Designing an antibody Fv against a phage tail assembly protein

The target is a phage tail assembly protein from Acidaminococcus: MAKKELDTVQNSAAEVEENVVVLHKPLADGTDKLVLDFERINGRTLISCEKQARKLDPAITVLALSQVYQALVAGAATNLKYDEVLNLSGKDFTALCLKAQGFLLQ

The starting Fv, with heavy (H:) and light (L:) chains each numbered sequentially, is: VH: EVQLVESGGGLVQPGGSLRLSCAASGFDIKYIYIHWVRQAPGKGLEWVARIEPEDGDTRYADSVKGRFTISADTSKNTAYLQMNSLRAEDTAVYYCAKSSVRQPSYGLSVWGQGTLVTVSS VL: DIQMTQSPSSLSASVGDRVTITCRASQDISEGSSKSLAWYQQKPGKAPKLLIYWASILQSGVPSRFSGSGSGTDFTLTISSLQPEDFATYYCQQDYSTPWTFGQGTKVEIK

Modelled complex:
């Protein structure tokens, strides 16, 4: 039962990009999808992002739930600077932050 | 609408020179790499050069190094390929194409229609 | 320079067939997490069109019957059910290091 259902779900694995955000508004360079490459994120990157996040928002209590931290981590995973992540549409910004939150809370 | 349009192709004698233009519309070239890719008649694709217009960083294929110069004018939203000391093997359709500076592994997402350069006597 | 070798050089297939094209890089192009391989389709008299980047990400507007896979040196483009409009030449391309290089192309002909 569970194995059969699992096999059915994975039938489009090559087409499913769980760490991809389709942008509502393309970037200035015409990019309309962002791949969140969490495999490039190591502990050094996470600590660097934390230092920046606490400078920007000293009131952070739960780091993984901070949108500032999530945006910095998403920026590192997509090769975007913090300001570039902030300039996304609200829908796209939220989608990126949710992907980063999922990574951080796994 | 995002477009690249090449112009300036034509017939030229060996040893001659030609300048190609790649006019961009619908986006600002300072945010992208502009590439030139050529295709000899009946042959495959050959990457020729690229430029990052914002800082002028350039890269060239060995087959054209020293003879071709890629440049950009961000105020005209246009890139150029100056081709000098042309040889018969430079005969090809020349495409310009763009890629993301920020996302360098996202491929050549927009291509122009191509302009034909014929080098013969 | 990184050489890209496609196989086969040409093939004939019927509408509805599953088509597989392979691309081999002369060295590993998956350093780190980035998969620096793209696939292009070119129809006669037209410019190439990006199909797939990052080895497996489908470009917007490309039909879902196209898929890409692979890492390291071996990459594959698959057309799950060949359509008449898929008659074209296909190129792989590495953007790992300059000079960027393309495979020699694979011509797909419909029987």

Every structure and outcome here comes from computational prediction, with nothing measured in a lab.

The first trial is L:Y53F + L:S56A. Framework residue L:Tyr53 grazes the target's Lys33, and L:Ser56 in CDR-L2 grazes Glu17. With both replacements, binding is likely to be better, and this design becomes the template. L:Phe53 packs against Lys33, L:Ala56 brushes Val16, and L:Ile57 gains contact with Val20. Shedding hydroxyls may suit these partly nonpolar surfaces, though neither replacement can be credited alone.

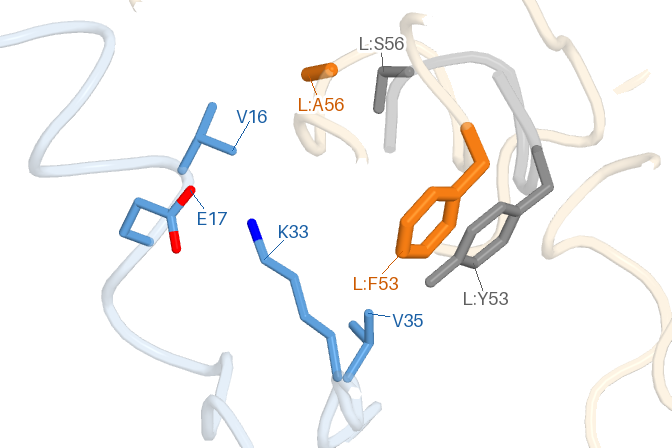
L:Y53F + L:S56A near target Val16, Glu17, Lys33 and Val35, with old side chains gray, new ones orange and target residues blue. Only one of the repeated predictions is pictured each time, with dashes for its possible hydrogen bonds; the text counts only contacts that most of the models share.

Next, L:G32F replaces a CDR-L1 glycine that only skims Glu39, in a target helix. This form is predicted to grip about as tightly as the template, which stays. The ring also only skims Glu39. L:Trp54 gains packing on Val16 while L:Ser33 loses a backbone hydrogen bond to Glu39, changes that may cancel.

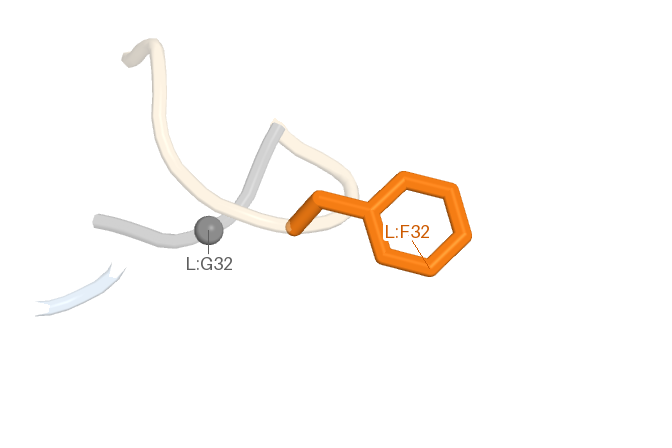
L:G32F, with the old binder overlaid on the new pose and no target residue near enough to draw.

L:A56N puts an amide where the alanine brushes Val16. Predicted binding appears unaffected, and the alanine stays. The asparagine touches Val16 just as lightly, although L:Ile57 loses Val20. This peripheral position seems tolerant.

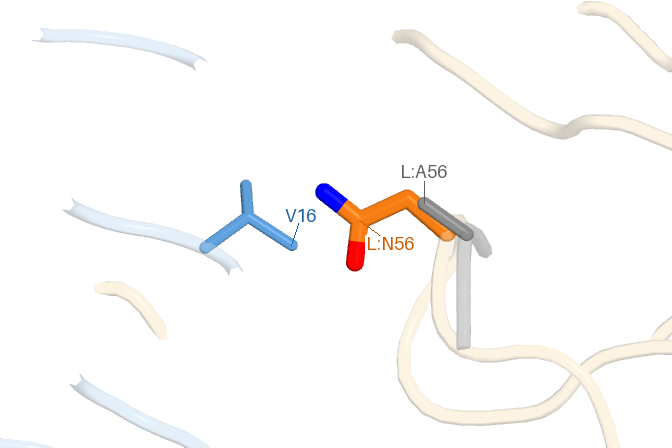
L:A56N beside target Val16.

L:F53M exchanges the ring packed against Lys33 for a flexible chain. It is likely detrimental to binding and is dropped. Methionine only grazes Lys33 and Val35, suggesting that a flat ring supports the lysine's hydrocarbon stem better.

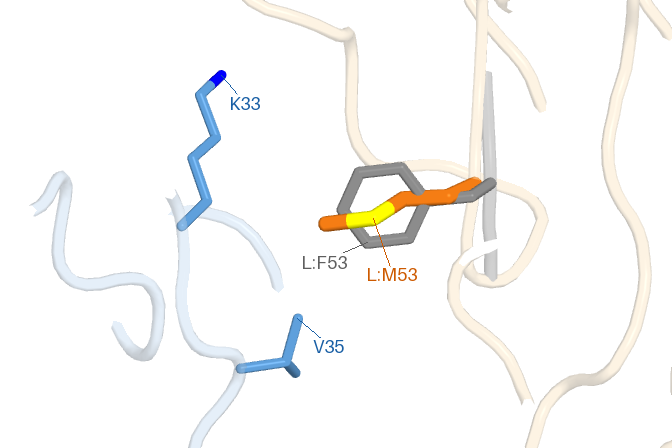
L:F53M near target Lys33 and Val35.

H:S105G removes a CDR-H3 side chain with no steady target contact. The variant performs far worse than the template in the prediction. Glycine makes no steady contact either, but H:Tyr31 loses its packing on Asp29, H:Arg102 a hydrogen bond to the Asn79 backbone, and H:Gln103 its packing on Leu34. Serine may hold the loop in a shape that glycine lets relax.

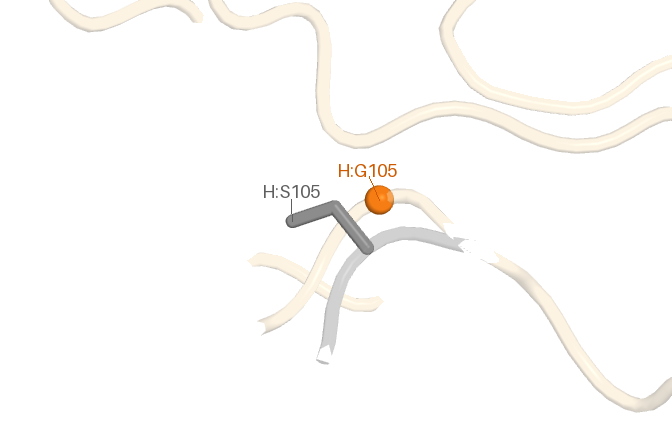
H:S105G, with the old binder overlaid on the new pose and no target residue close enough to show.

H:Y31R alters a CDR-H1 tyrosine resting on Ala28 and Asp29 in a target loop. With arginine there, binding is likely to be comparable, so the template stands. Arginine keeps the Ala28 contact and forms no salt bridge with Asp29. The ring appears dispensable.

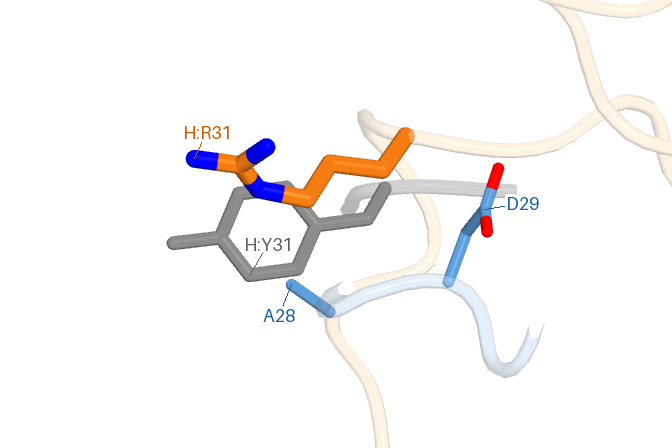
H:Y31R beside target Ala28 and Asp29.

The following trial is H:Y106F + L:S60V. H:Tyr106 in CDR-H3 packs on Thr31 and Val35 and hydrogen-bonds to the Val35 backbone, while L:Ser60 in CDR-L2 hydrogen-bonds to Asp32. This form is predicted to grip far less tightly and is discarded. Its placement on the target is too uncertain to read contacts from. Both replacements remove a hydroxyl from a hydrogen-bonding residue, and either or both could be responsible.

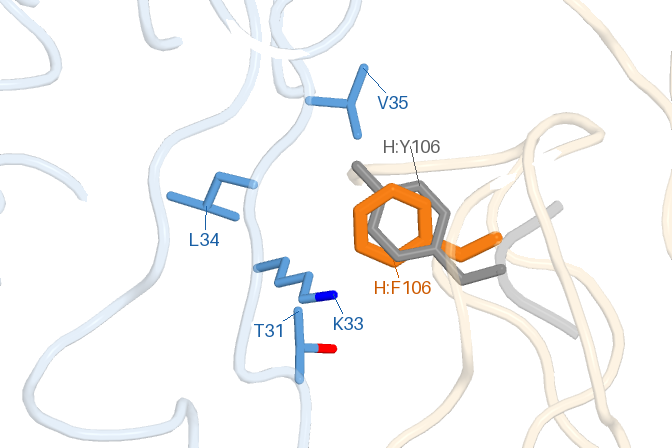
H:Y106F with target Thr31, Lys33, Leu34 and Val35.

H:Y106G deletes that tyrosine's side chain, which lies against Thr31 and Val35. Predicted binding appears greatly diminished, so tyrosine stays. Glycine has no steady contact. H:Gln103 picks up a hydrogen bond to the Val35 backbone, and H:Arg102 trades one to Asn79 for packing on Leu80. This rearrangement apparently cannot replace a residue that both covers the target strand and bonds to it.

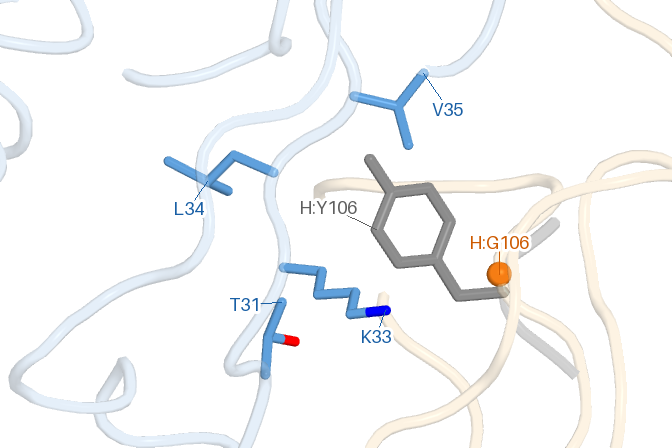
H:Y106G with target Thr31, Lys33, Leu34 and Val35.

L:S33R changes a CDR-L1 serine that hydrogen-bonds to Asp37 and, through its backbone, to Glu39, on which it also packs. The replacement is likely neutral for binding and is not kept. Arginine leaves both acids and lies against the target's Arg40, where the new packing may be offset by lost bonds and like-charge repulsion.

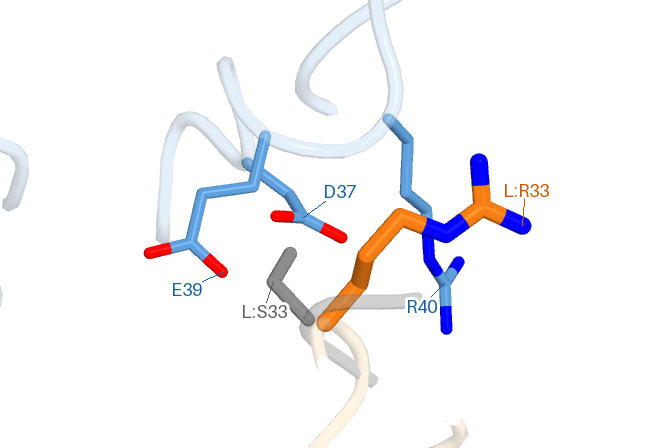
L:S33R among target Asp37, Glu39 and Arg40.

L:S34R places arginine one position along, where serine only grazes Asp37. This variant is predicted to perform better than the template and takes its place. Arginine also only grazes Asp37, so direct contacts do not explain the gain. Longer-range attraction to this acidic patch is one possibility.

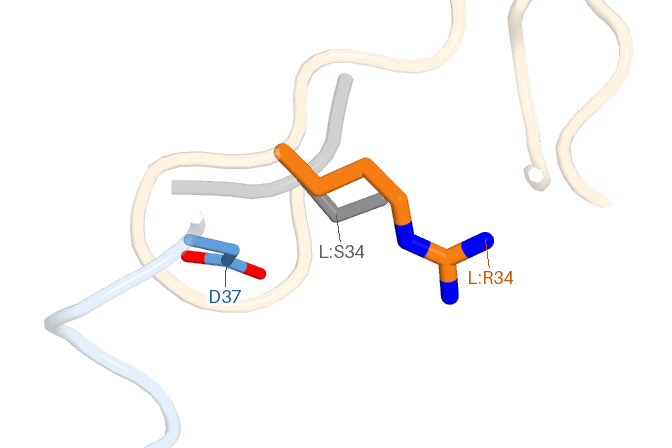
L:S34R near target Asp37.

L:F53Y + L:D95I restores the tyrosine at position 53, where phenylalanine now only brushes Lys33 and Val35, and alters a CDR-L3 aspartate with no steady target contact. If both are made, binding is likely to be far poorer, and neither is kept. The contacts at both positions are unchanged, but H:Gln103 loses Leu34, L:Ile57 loses Val20, and L:Arg34 comes near the like-charged Arg40. The damage looks indirect and cannot be assigned to one replacement.

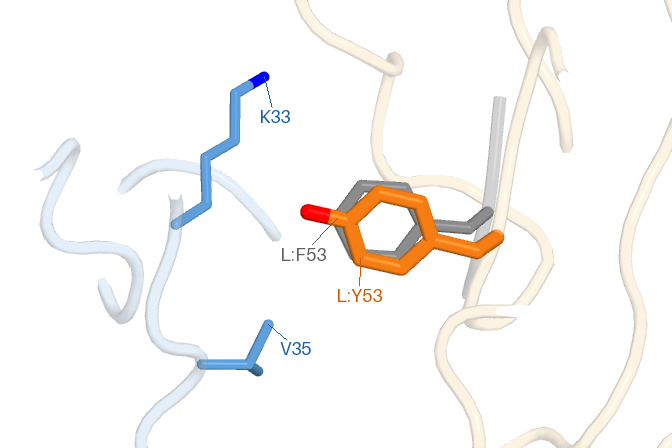
L:F53Y near target Lys33 and Val35.

H:I32F + L:S33Y introduces aromatic rings where H:Ile32 in CDR-H1 packs on Asp29 and L:Ser33 lies against Glu39. This form is predicted to grip less tightly and is set aside. The pose shifts: H:Phe32 still packs on Asp29, and L:Tyr33 keeps Glu39 while reaching Val16 and hydrogen-bonding to Glu15. H:Lys98 swaps its bond to the Asp29 backbone for a salt bridge, H:Tyr31 loses Ala28 and Asp29, and H:Arg102 nears the positive Lys81. The added bulk may push the binder out of its better fit.

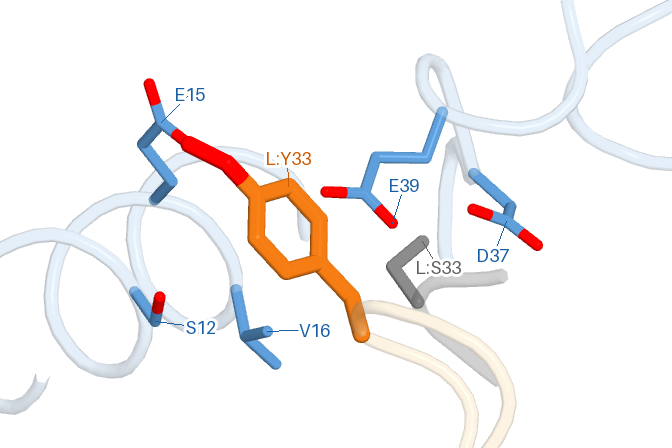
L:S33Y with target Ser12, Glu15, Val16, Asp37 and Glu39.

L:F53I substitutes a branched side chain for the ring brushing Lys33 and Val35. Predicted binding appears sharply diminished, and phenylalanine remains. Isoleucine makes no steady target contact. Together with the methionine result, this suggests that shape matters here beyond hydrophobicity.

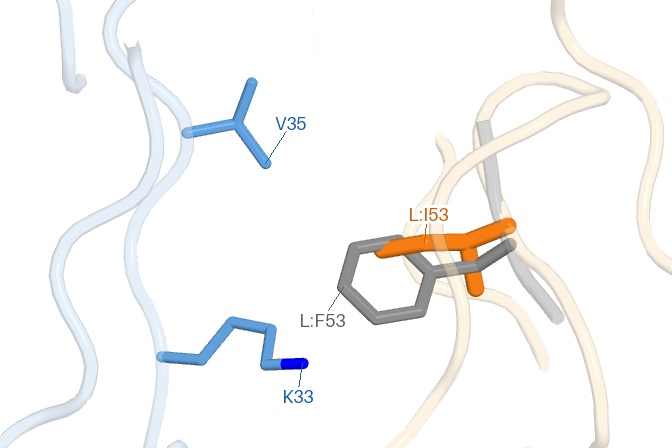
L:F53I near target Lys33 and Val35.

L:G32D adds a negative charge at the glycine skimming Glu39. It is likely neutral for binding, leaving the template as it is. Aspartate has no steady contact, perhaps keeping clear of the like-charged glutamate.

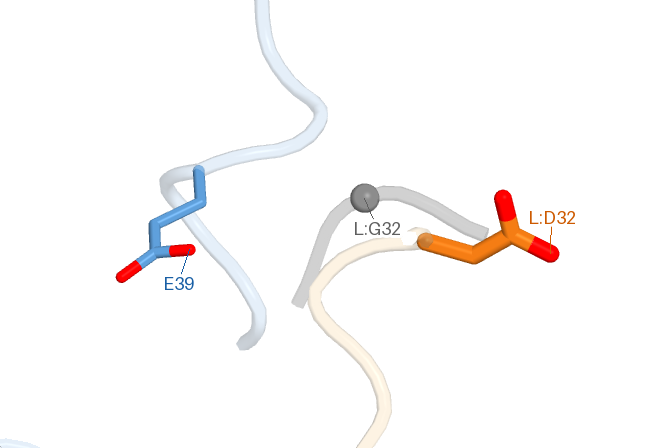
L:G32D near target Glu39.

L:R34L removes the positive charge grazing Asp37. The variant is predicted to perform worse than the template, so arginine stays. Leucine grazes Asp37 too, but L:Ser33 loses its backbone hydrogen bond to Glu39. Arginine's advantage over both serine and leucine fits a role for charge, though it may also steady the loop.

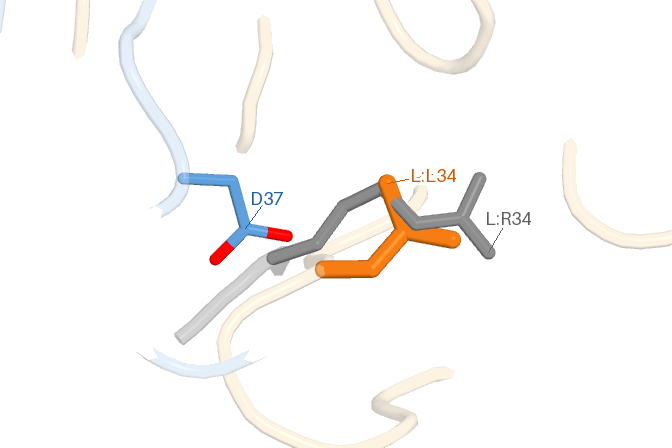
L:R34L near target Asp37.

H:K98F + H:R102N replaces two basic CDR-H3 residues. H:Lys98 hydrogen-bonds to the Asp29 backbone, and H:Arg102 hydrogen-bonds to Asn79 and forms a salt bridge with Glu84. With this pair, binding is likely to be poorer, and it is dropped. H:Phe98 barely reaches Asp29, and H:Asn102 keeps only the bond from its own backbone to Asn79. A new bond from H:Tyr106 to the Lys33 backbone apparently cannot offset the lost polar contacts, whose separate contributions are unknown.

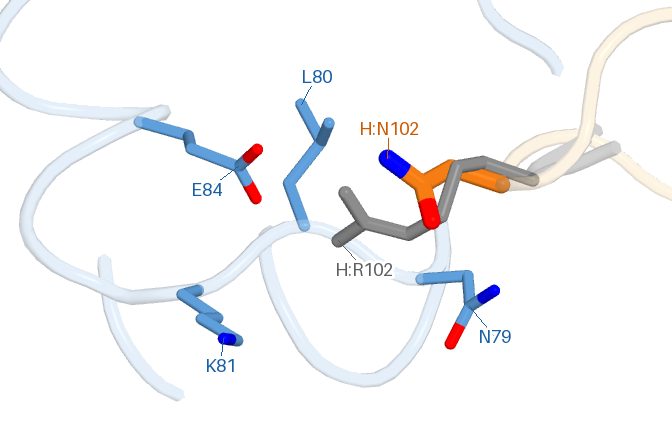
H:R102N with target Asn79, Leu80, Lys81 and Glu84.

L:G32F returns, again replacing the glycine that skims Glu39, but now with L:Arg34 present. This form is predicted to grip more tightly and becomes the template. The ring packs on Glu39 and Arg40, while L:Ser33 moves its packing from Glu39 to Asp37 and gains a backbone hydrogen bond there. Since the same replacement was neutral earlier, L:Arg34 probably helps position the loop so that the ring reaches the helix.

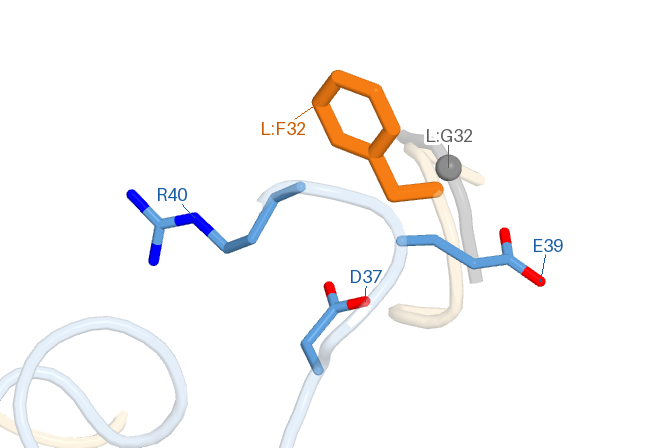
L:G32F with target Asp37, Glu39 and Arg40.

The best design carries L:G32F + L:S34R + L:Y53F + L:S56A. It is predicted to bind far better than the start, with a confidently modelled interface.

Its sequence is: VH: EVQLVESGGGLVQPGGSLRLSCAASGFDIKYIYIHWVRQAPGKGLEWVARIEPEDGDTRYADSVKGRFTISADTSKNTAYLQMNSLRAEDTAVYYCAKSSVRQPSYGLSVWGQGTLVTVSS VL: DIQMTQSPSSLSASVGDRVTITCRASQDISEFSRKSLAWYQQKPGKAPKLLIFWAAILQSGVPSRFSGSGSGTDFTLTISSLQPEDFATYYCQQDYSTPWTFGQGTKVEIK

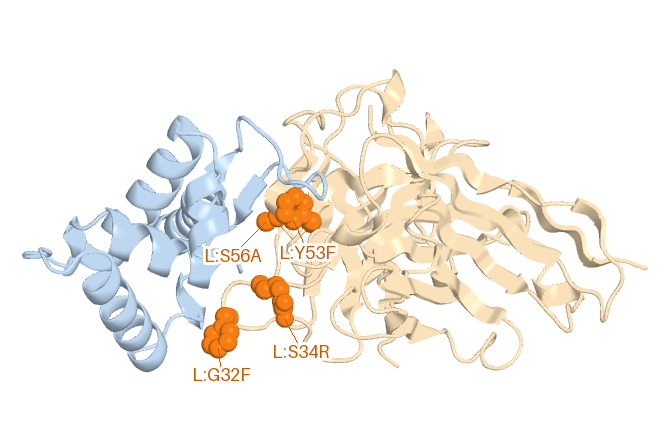
The whole final complex, with the target pale blue, the binder pale orange and side chains that differ from the start as orange spheres.

For this target, the predictions favor covering the Lys33 to Val35 strand with aromatic and nonpolar side chains: H:Tyr106, which also hydrogen-bonds to its backbone, L:Phe53, L:Trp54 and L:Ile57. Polar partners surround this patch, with H:Lys98 and H:Ser100 at Asp29, L:Ser60 at Asp32, and H:Arg102 at Asn79 and Glu84, although none of these was varied alone. Near Asp37, Glu39 and Arg40, the favored combination is a ring at L:32, serine at L:33 and arginine at L:34. H:31 and L:56 tolerate the alternatives tried.

The predictions argue against glycine at H:105 or H:106, methionine or isoleucine at L:53, and leucine at L:34. They also disfavor enlarging H:32 and L:33 together, removing the hydroxyls of H:106 and L:60 together, removing both charges at H:98 and H:102, and pairing L:Tyr53 with L:Ile95. Residues that hardly touch the target can still matter, and a neutral replacement can become favorable once a neighbor changes.